The starting design was an 84-residue helical minibinder set against a putative PIN-domain nucleic acid-binding protein from Methanoregula. All structures and binding outcomes described here were computed, and none was measured in an assay.

Target sequence: MPEFSSCVIDTSVIIKALFSPSRKNAGVTYSRELKTHHSCIALLAALDDHGIEVILPRCGLIEIAAVSIRLSNSHNSKDICNEVENSYTLVPEDRVYETAMTIALDEGCPGFDTYFLALAELKSVPLFTDDAGMFRICQRRSIAAWLIRDLDPESLFTR

Starting binder sequence: SREELERLALRVLERNRPRYERLLRRYGTGDEEEDWEDIEEFIRRRLEHATEEEREAIRNGEGEAVVQRFAGQFFLRRMFEHLQ

Predicted structure:
């Protein structure tokens, strides 16, 4: 049995699982981004395979929609958003607003990040992110967190 | 029983077959029979980790949301592979 039953996923993890990096990037950057892409896919698959509830604030869906339109087309973007909404638990912002405001005032982080952090803090569940800034905030606030570049997703459930 | 739980969940899946076949045409392997067997197998495996609340919903005829969630997880994985 895994040590947790629910987690918060940063929007960038879902986006990076859906879309591979551009081959026009410099070689070292491309290789690192490709590794991250595969790690995000492996993480999300492992979470599903072990029945872990994936939680995110509803505003994350708006960001997924916007990025998907830019990187794909309207038909794919609608399918992506529908299946994200079907697959994951989307928490309305009013449920976490007070905690998100406190985090914003304490940390000065981007506004949407406060909802992800607040959700993880309030539910006492781990947060998975590709953003080192968000990870450092989690460390300061004692939120259990994983930075994707340091994670082997297969190892989460093999102990 | 486990077999009864699976039968009930797969009946919900079958009830929604036209919707899922549309998604399989875009994000499947091209073999519709194999793709349908794959989503059925995914549902069976996913049920092994279902919560008691999810199991109770399926048993009580209220499993539409649960099966939709499991199917959604299957299709997101297919989209990860397709959109590369």
């Amino acid at each position: 049995m895994p040590e947790f039953s629910s987690c918060v996923i940063d929007t960038s993890v879902i986006i990076k699982a859906l879309f591979s990096p551009s081959r026009k990037n410099a070689g070292v950057t491309y290789s690192r981004e490709l590794k991250t892409h595969h790690s995000c896919i492996a993480l999300l698959a492992a979470l599903d395979d072990h029945g872990i509830e994936v939680i995110l604030p509803r505003c994350g869906l708006i960001e997924i929609a916007a990025v998907s339109i830019r990187l794909s087309n309207s038909h794919n973007s609608k399918d992506i958003c529908n299946e994200v909404e079907n697959s994951y638990t989307l928490v309305p912002e009013d449920r976490v607003y007070e905690t998100a405001m406190t985090i914003a005032l304490d940390e000065g982080c981007p506004g949407f990040d406060t909802y992800f952090l607040a959700l993880a803090e309030l539910k006492s569940v781990p947060l998975f992110t590709d953003d080192a800034g968000m990870f450092r905030i989690c460390q300061r606030r004692s939120i259990a967190a994983w930075l994707i570049r340091d994670l082997d997703p297969e190892s989460l459930f093999t102990r | 029983s486990r077999e009864e739980l699976e039968r009930l969940a797969l009946r919900v899946l079958e009830r929604n077959r036209p919707r899922y076949e549309r998604l399989l045409r875009r994000y499947g392997t091209g073999d519709e029979e194999e793709d349908w067997e794959d989503i059925e197998e995914f549902i069976r495996r996913r049920l092994e980790h279902a919560t008691e609340e999810e199991r109770e919903a399926i048993r009580n005829g209220e499993g539409e949301a649960v099966v939709q969630r499991f199917a959604g997880q299957f299709f997101l994985r297919r989209m990860f592979e397709h959109l590369q």

Binder helix 4 supplied most of the interface. Its L76, M79, F80 and L83 covered a largely nonpolar target surface that included L18, I41, L44, I80 and V84, while its G72 and Q73 hydrogen-bonded to target S87. On one flank, R22, R26 and Y27 of binder helix 1 converged on target D79. On the other, binder R46, H49 and R77 met the acidic target pair D48 and D49. Each variant was compared with the working design, meaning the best binder up to that point, and all mutations were in the binder.

The first variant, F75K, replaced a helix 4 phenylalanine that lay against target E83. It was predicted to bind far worse, and the binder could no longer be placed with confidence. Although lysine might seem a natural partner for glutamate, the result suggested that this position needed nonpolar bulk more than a complementary charge.

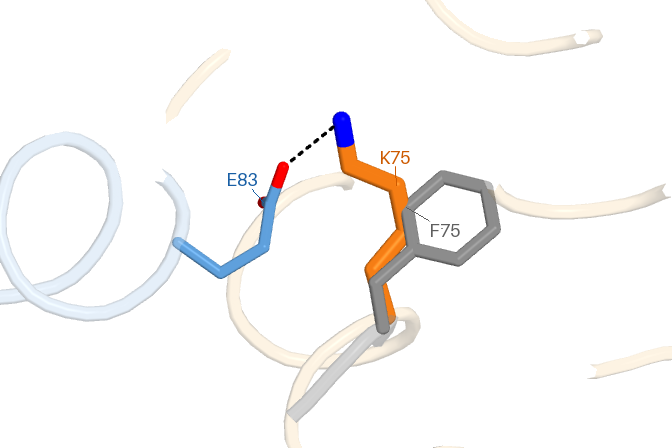
F75K beside target E83, with the old side chain in gray, the new one in orange and the target in blue. Only one of the repeated predictions is pictured each time, with dashes for its possible hydrogen bonds; the text goes by what most predictions agree on, which may be fewer bonds.

Q68E altered a helix 4 glutamine that touched target N86 and hydrogen-bonded to it. The modelled interaction became weaker. Glutamate stayed in contact with N86 but formed no hydrogen bond, and binder Q73 lost its bond to the backbone of target S87. An added negative charge was probably unwelcome on a target face already rich in acidic residues.

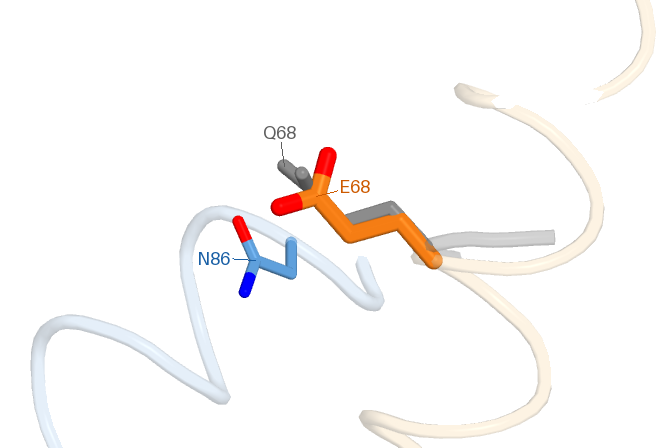
Q68E shown with target N86.

In R69N, the neighbouring arginine, which rested against target N86 and S87, became asparagine. This variant came out far behind in the prediction. Asparagine hydrogen-bonded to the backbone of both residues, but the bonds from binder Q73 to the target S87 backbone and from binder Q84 to target H37 disappeared. The shorter side chain may have made its bonds at the cost of shifting helix 4, and the loss of positive charge may also have mattered.

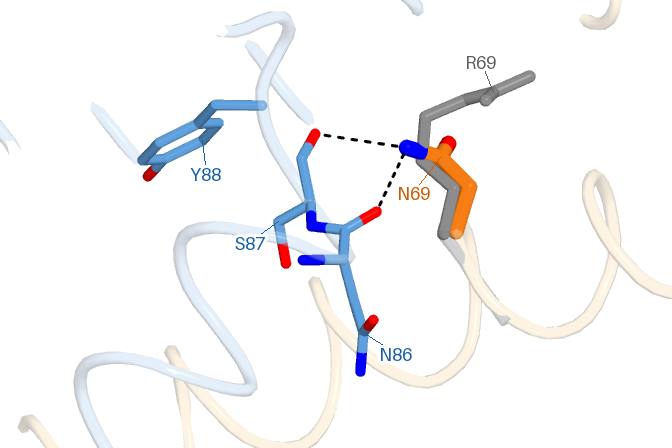
R69N with target N86, S87 and Y88.

R26H/Q73Y/Q84S changed widely separated sites. Binder R26 had formed a salt bridge with target D79 and hydrogen bonds with H75 and N76, binder Q73 had contacted target D48 and S87, and the binder's terminal Q84 had bonded to target H37. The combination was inferior by the score. Histidine retained only target H75, tyrosine reached target L44 and A45 but gave up the bond to the S87 backbone, and serine scarcely reached the target. A new salt bridge from binder R46 to target D48 apparently did not offset the losses, which could not be assigned to one mutation.

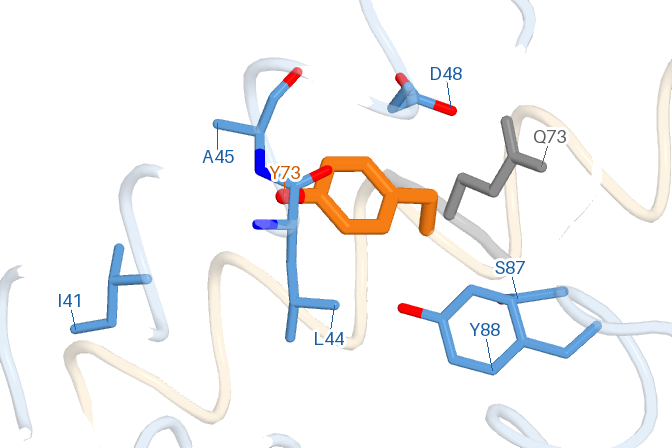
Q73Y among target I41, L44, A45, D48, S87 and Y88.

R77V removed a helix 4 arginine that paired with target D49 and bonded to the backbone of target A45. The mutation was expected to hurt binding severely. Valine found no lasting partner, and hydrogen bonds from binder R26 and H49 were lost as well. A long, positively charged side chain at this position likely helped to seat the whole binder.

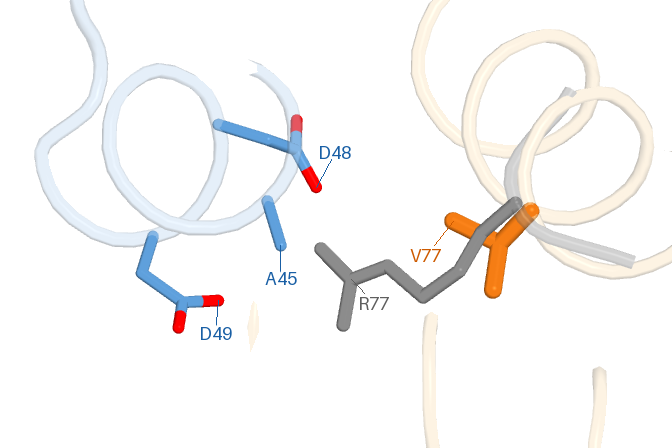
R77V near target A45, D48 and D49.

R26K exchanged the helix 1 arginine that engaged target H75, N76 and D79 for another basic residue. Predicted binding was essentially unchanged, and the starting sequence remained the working design. Lysine preserved the salt bridge to D79 without the hydrogen bonds to H75 and N76, suggesting that those bonds added little.

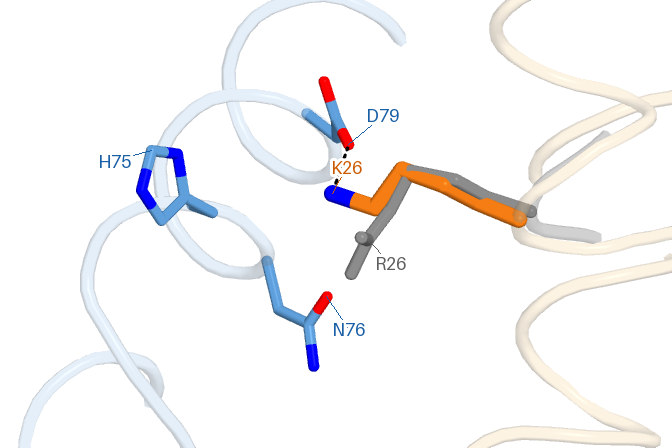
R26K with target H75, N76 and D79.

The variant H49K/G72L/Q73F replaced a helix 2 histidine that touched target D49 and H50, together with the glycine and glutamine that bonded to target S87. The modelled interaction was much weaker, and no reliable bound arrangement emerged. Leucine may have crowded the spot where glycine let helix 4 approach the target closely, although its effect was not separated from those of the other mutations.

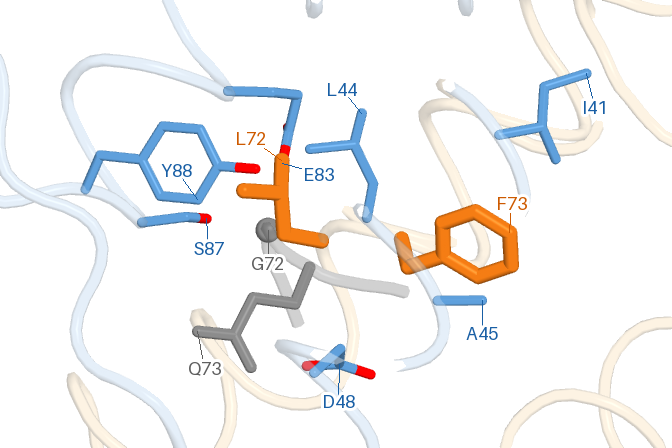
G72L and Q73F with surrounding target residues, including D48, E83, S87 and Y88.

Q68R placed arginine at the binder position that hydrogen-bonded to target N86. It was predicted to bind better and became the working design. Arginine touched N86 without a hydrogen bond, so the contacts alone did not explain the gain. Glutamate had lost the same bond with the opposite outcome, which pointed to longer-range attraction between a positive side chain and the acidic target face.

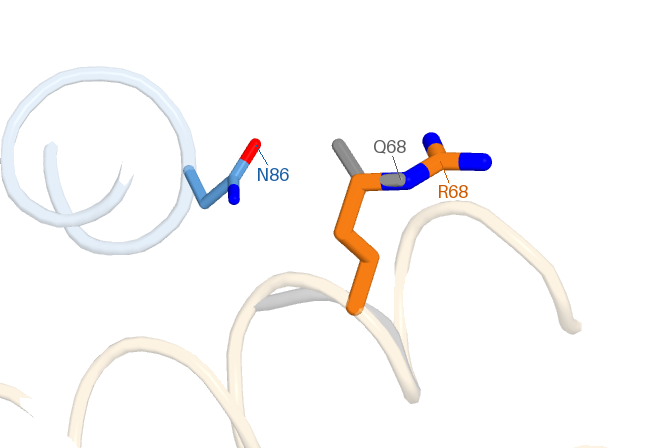
Q68R shown with target N86.

H49V substituted valine for the helix 2 histidine, which in the working design bonded to the backbone of target D49 and leaned on target H50. The variant came out ahead in the prediction and was carried forward with Q68R. Valine fitted against target H50 and G51. Elsewhere, binder L23 gained contact with target D79, while binder Q84 sat less closely against target H37. A compact nonpolar group may have suited this edge better than the histidine and its hydrogen bond.

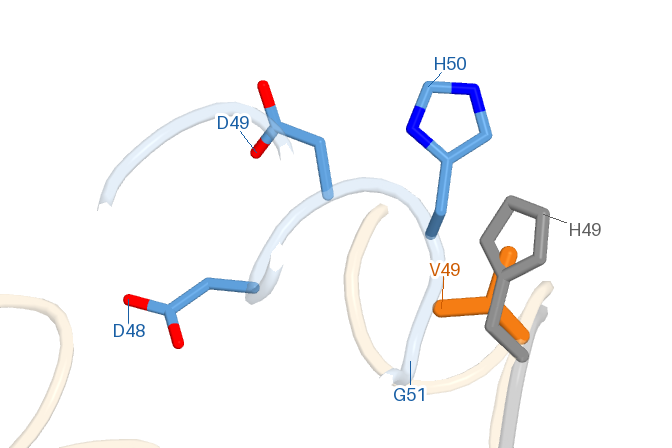
H49V alongside target D48, D49, H50 and G51.

L23A/R77Y/Q84K altered the leucine now touching target D79, the arginine paired with target D49 and the glutamine bonded to target H37. By the score it was far inferior, and its placement on the target was too uncertain for contacts to be assigned. The outcome agreed with the importance of binder R77 inferred from R77V, though the other mutations could have contributed.

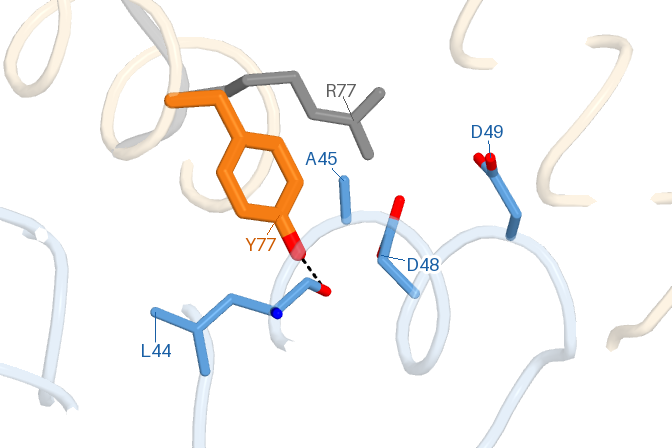
R77Y with target L44, A45, D48 and D49.

E6V/R19Y/F75M combined mutations at two helix 1 positions that had no persistent target contact with a change to the phenylalanine against target E83. The modelled interaction grew stronger, and all three mutations entered the working design. Tyrosine hydrogen-bonded to target E83, methionine maintained the contact with it, and binder L23 now reached it too, while valine stayed out of the interface. Closer engagement of E83 was a plausible cause, but no mutation was tested alone. Unlike the earlier lysine, methionine kept binder position 75 nonpolar.

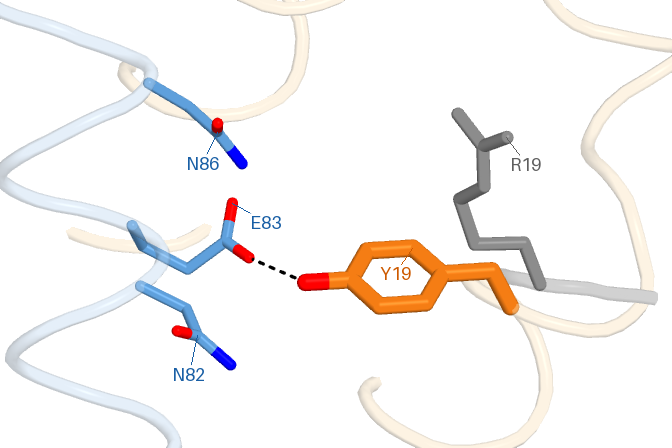
R19Y near target N82, E83 and N86.

G72S/Q73R/F80A changed the glycine and glutamine at target S87, along with the phenylalanine that covered target A17, L18, I41 and L44. It finished about level with the working design in the prediction and was not retained. Serine added hydrogen bonds to target E83 and N86, and arginine formed a salt bridge with target D48 and a hydrogen bond with Y88. Alanine, however, reached only target L18, and binder R26 lost its salt bridge to target D79. The new polar contacts may have roughly balanced these losses, so the result did not show that the phenylalanine was dispensable.

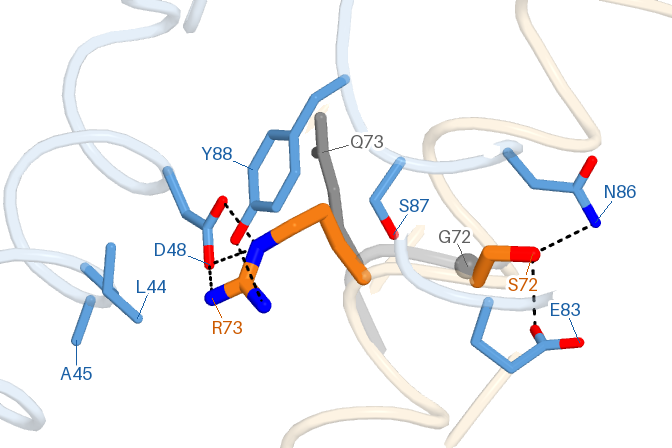
G72S and Q73R among target residues including D48, E83, N86, S87 and Y88.

M79H replaced a helix 4 methionine that lay across target D79, I80 and E83. This variant was predicted to bind worse. Histidine only grazed those residues and target L18, probably because a rigid polar ring could not follow the surface as the flexible, nonpolar methionine had.

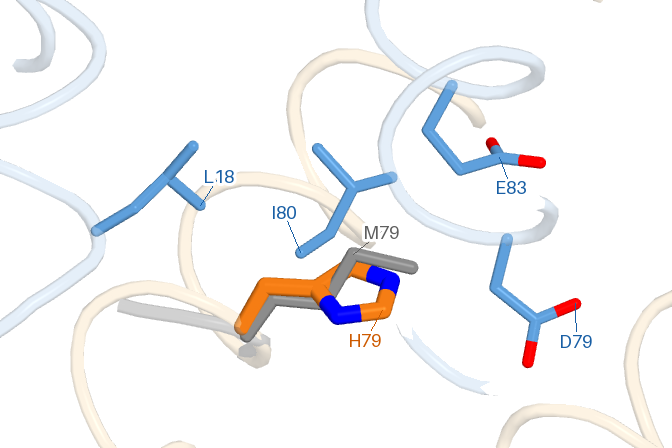
M79H with target L18, D79, I80 and E83.

R69M/L76M/M79F ran along helix 4, where the arginine had touched target S87, the leucine target E83, V84 and Y88, and the methionine target D79, I80 and E83. The variant fell far behind in the prediction and yielded no dependable model of the complex. All the new residues were hydrophobic, so nonpolar character alone appeared insufficient. A poor fit at the centre of the interface, the loss of the arginine, or both could have been responsible.

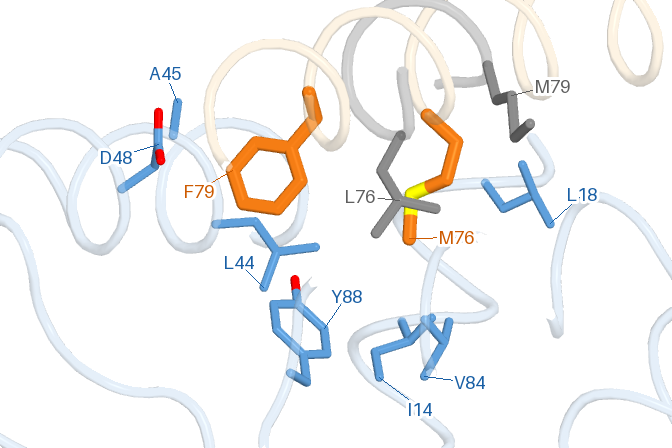
L76M and M79F with target residues including I14, L18, L44, V84 and Y88.

In Y19W/R22K/G72N, the residues replaced were the tyrosine bonded to target E83, an arginine paired with target D79 and the glycine at target S87. Together these mutations were expected to hurt binding greatly. Tryptophan lost the E83 bond and merely brushed target N82, and lysine made no stable contact. Asparagine kept the backbone bond to S87 and touched target N86, which binder R68 no longer reached. Weakened anchoring of helix 1 was a likely contributor, although crowding at binder position 72 could not be excluded.

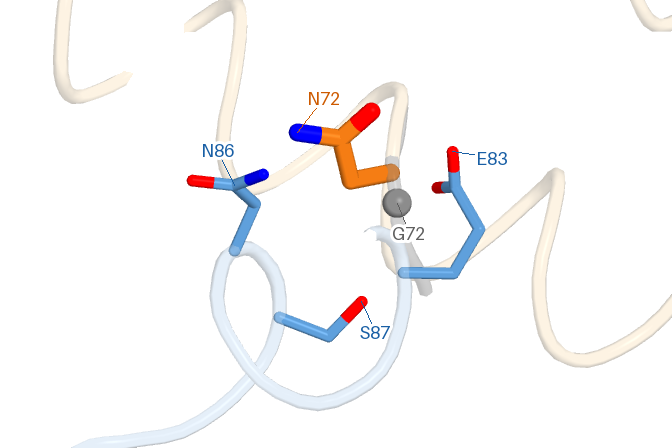
G72N beside target E83, N86 and S87.

G72S on its own added a small side chain to the glycine whose backbone bonded to target S87. The modelled interaction was neither appreciably stronger nor weaker, and glycine was kept. Serine preserved that bond, hydrogen-bonded to target E83 and touched target N86 and S87, while binder L76 lost contact with E83. The site seemed to have room for a small residue, with one contact traded for another.

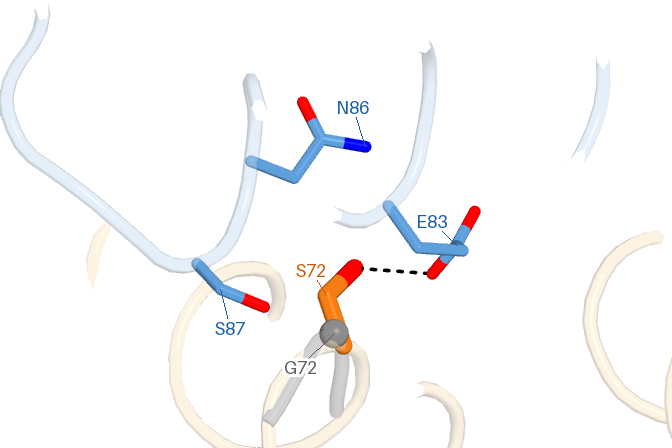
G72S beside target E83, N86 and S87.

The best design overall carried E6V/R19Y/H49V/Q68R/F75M. It was predicted to bind far better than the starting design, and its interface was modelled with confidence.

Final binder sequence: SREELVRLALRVLERNRPYYERLLRRYGTGDEEEDWEDIEEFIRRRLEVATEEEREAIRNGEGEAVVRRFAGQFMLRRMFEHLQ

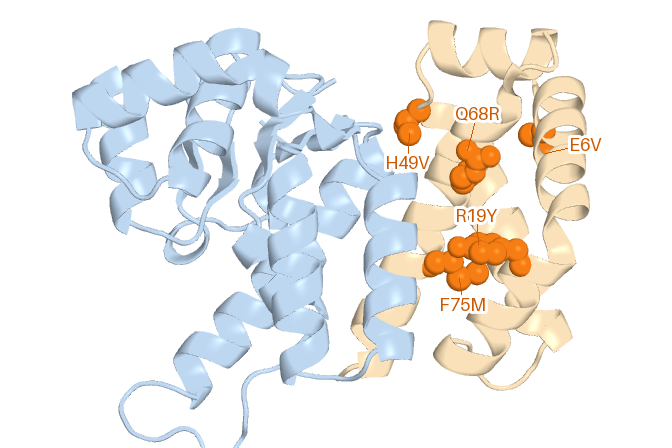
The final complex, with the target in pale blue, the binder in pale orange and side chains that differ from the start as orange spheres.

Against this target, the predictions favored a closely fitted nonpolar face on binder helix 4, made of L76, M79, F80 and L83, with a nonpolar residue such as methionine at position 75 and glycine or serine at position 72. Around that face they favored long basic side chains, notably binder R77 opposite target D49, binder R68 and R69 by target N86 and S87, and arginine or lysine at binder position 26 opposite target D79. The preferred flanks had binder R22 and Y27 at target D79, binder Y19 bonded to target E83 and a compact valine at binder position 49, although of these only the valine was tested alone. The predictions disfavored an acid at binder position 68, lysine at 75, histidine at 79 and removal of the arginines at 69 and 77. Less certainly, because the evidence came from combined mutations, they also disfavored residues larger than serine at 72 and reshaping of the nonpolar pair at 76 and 79.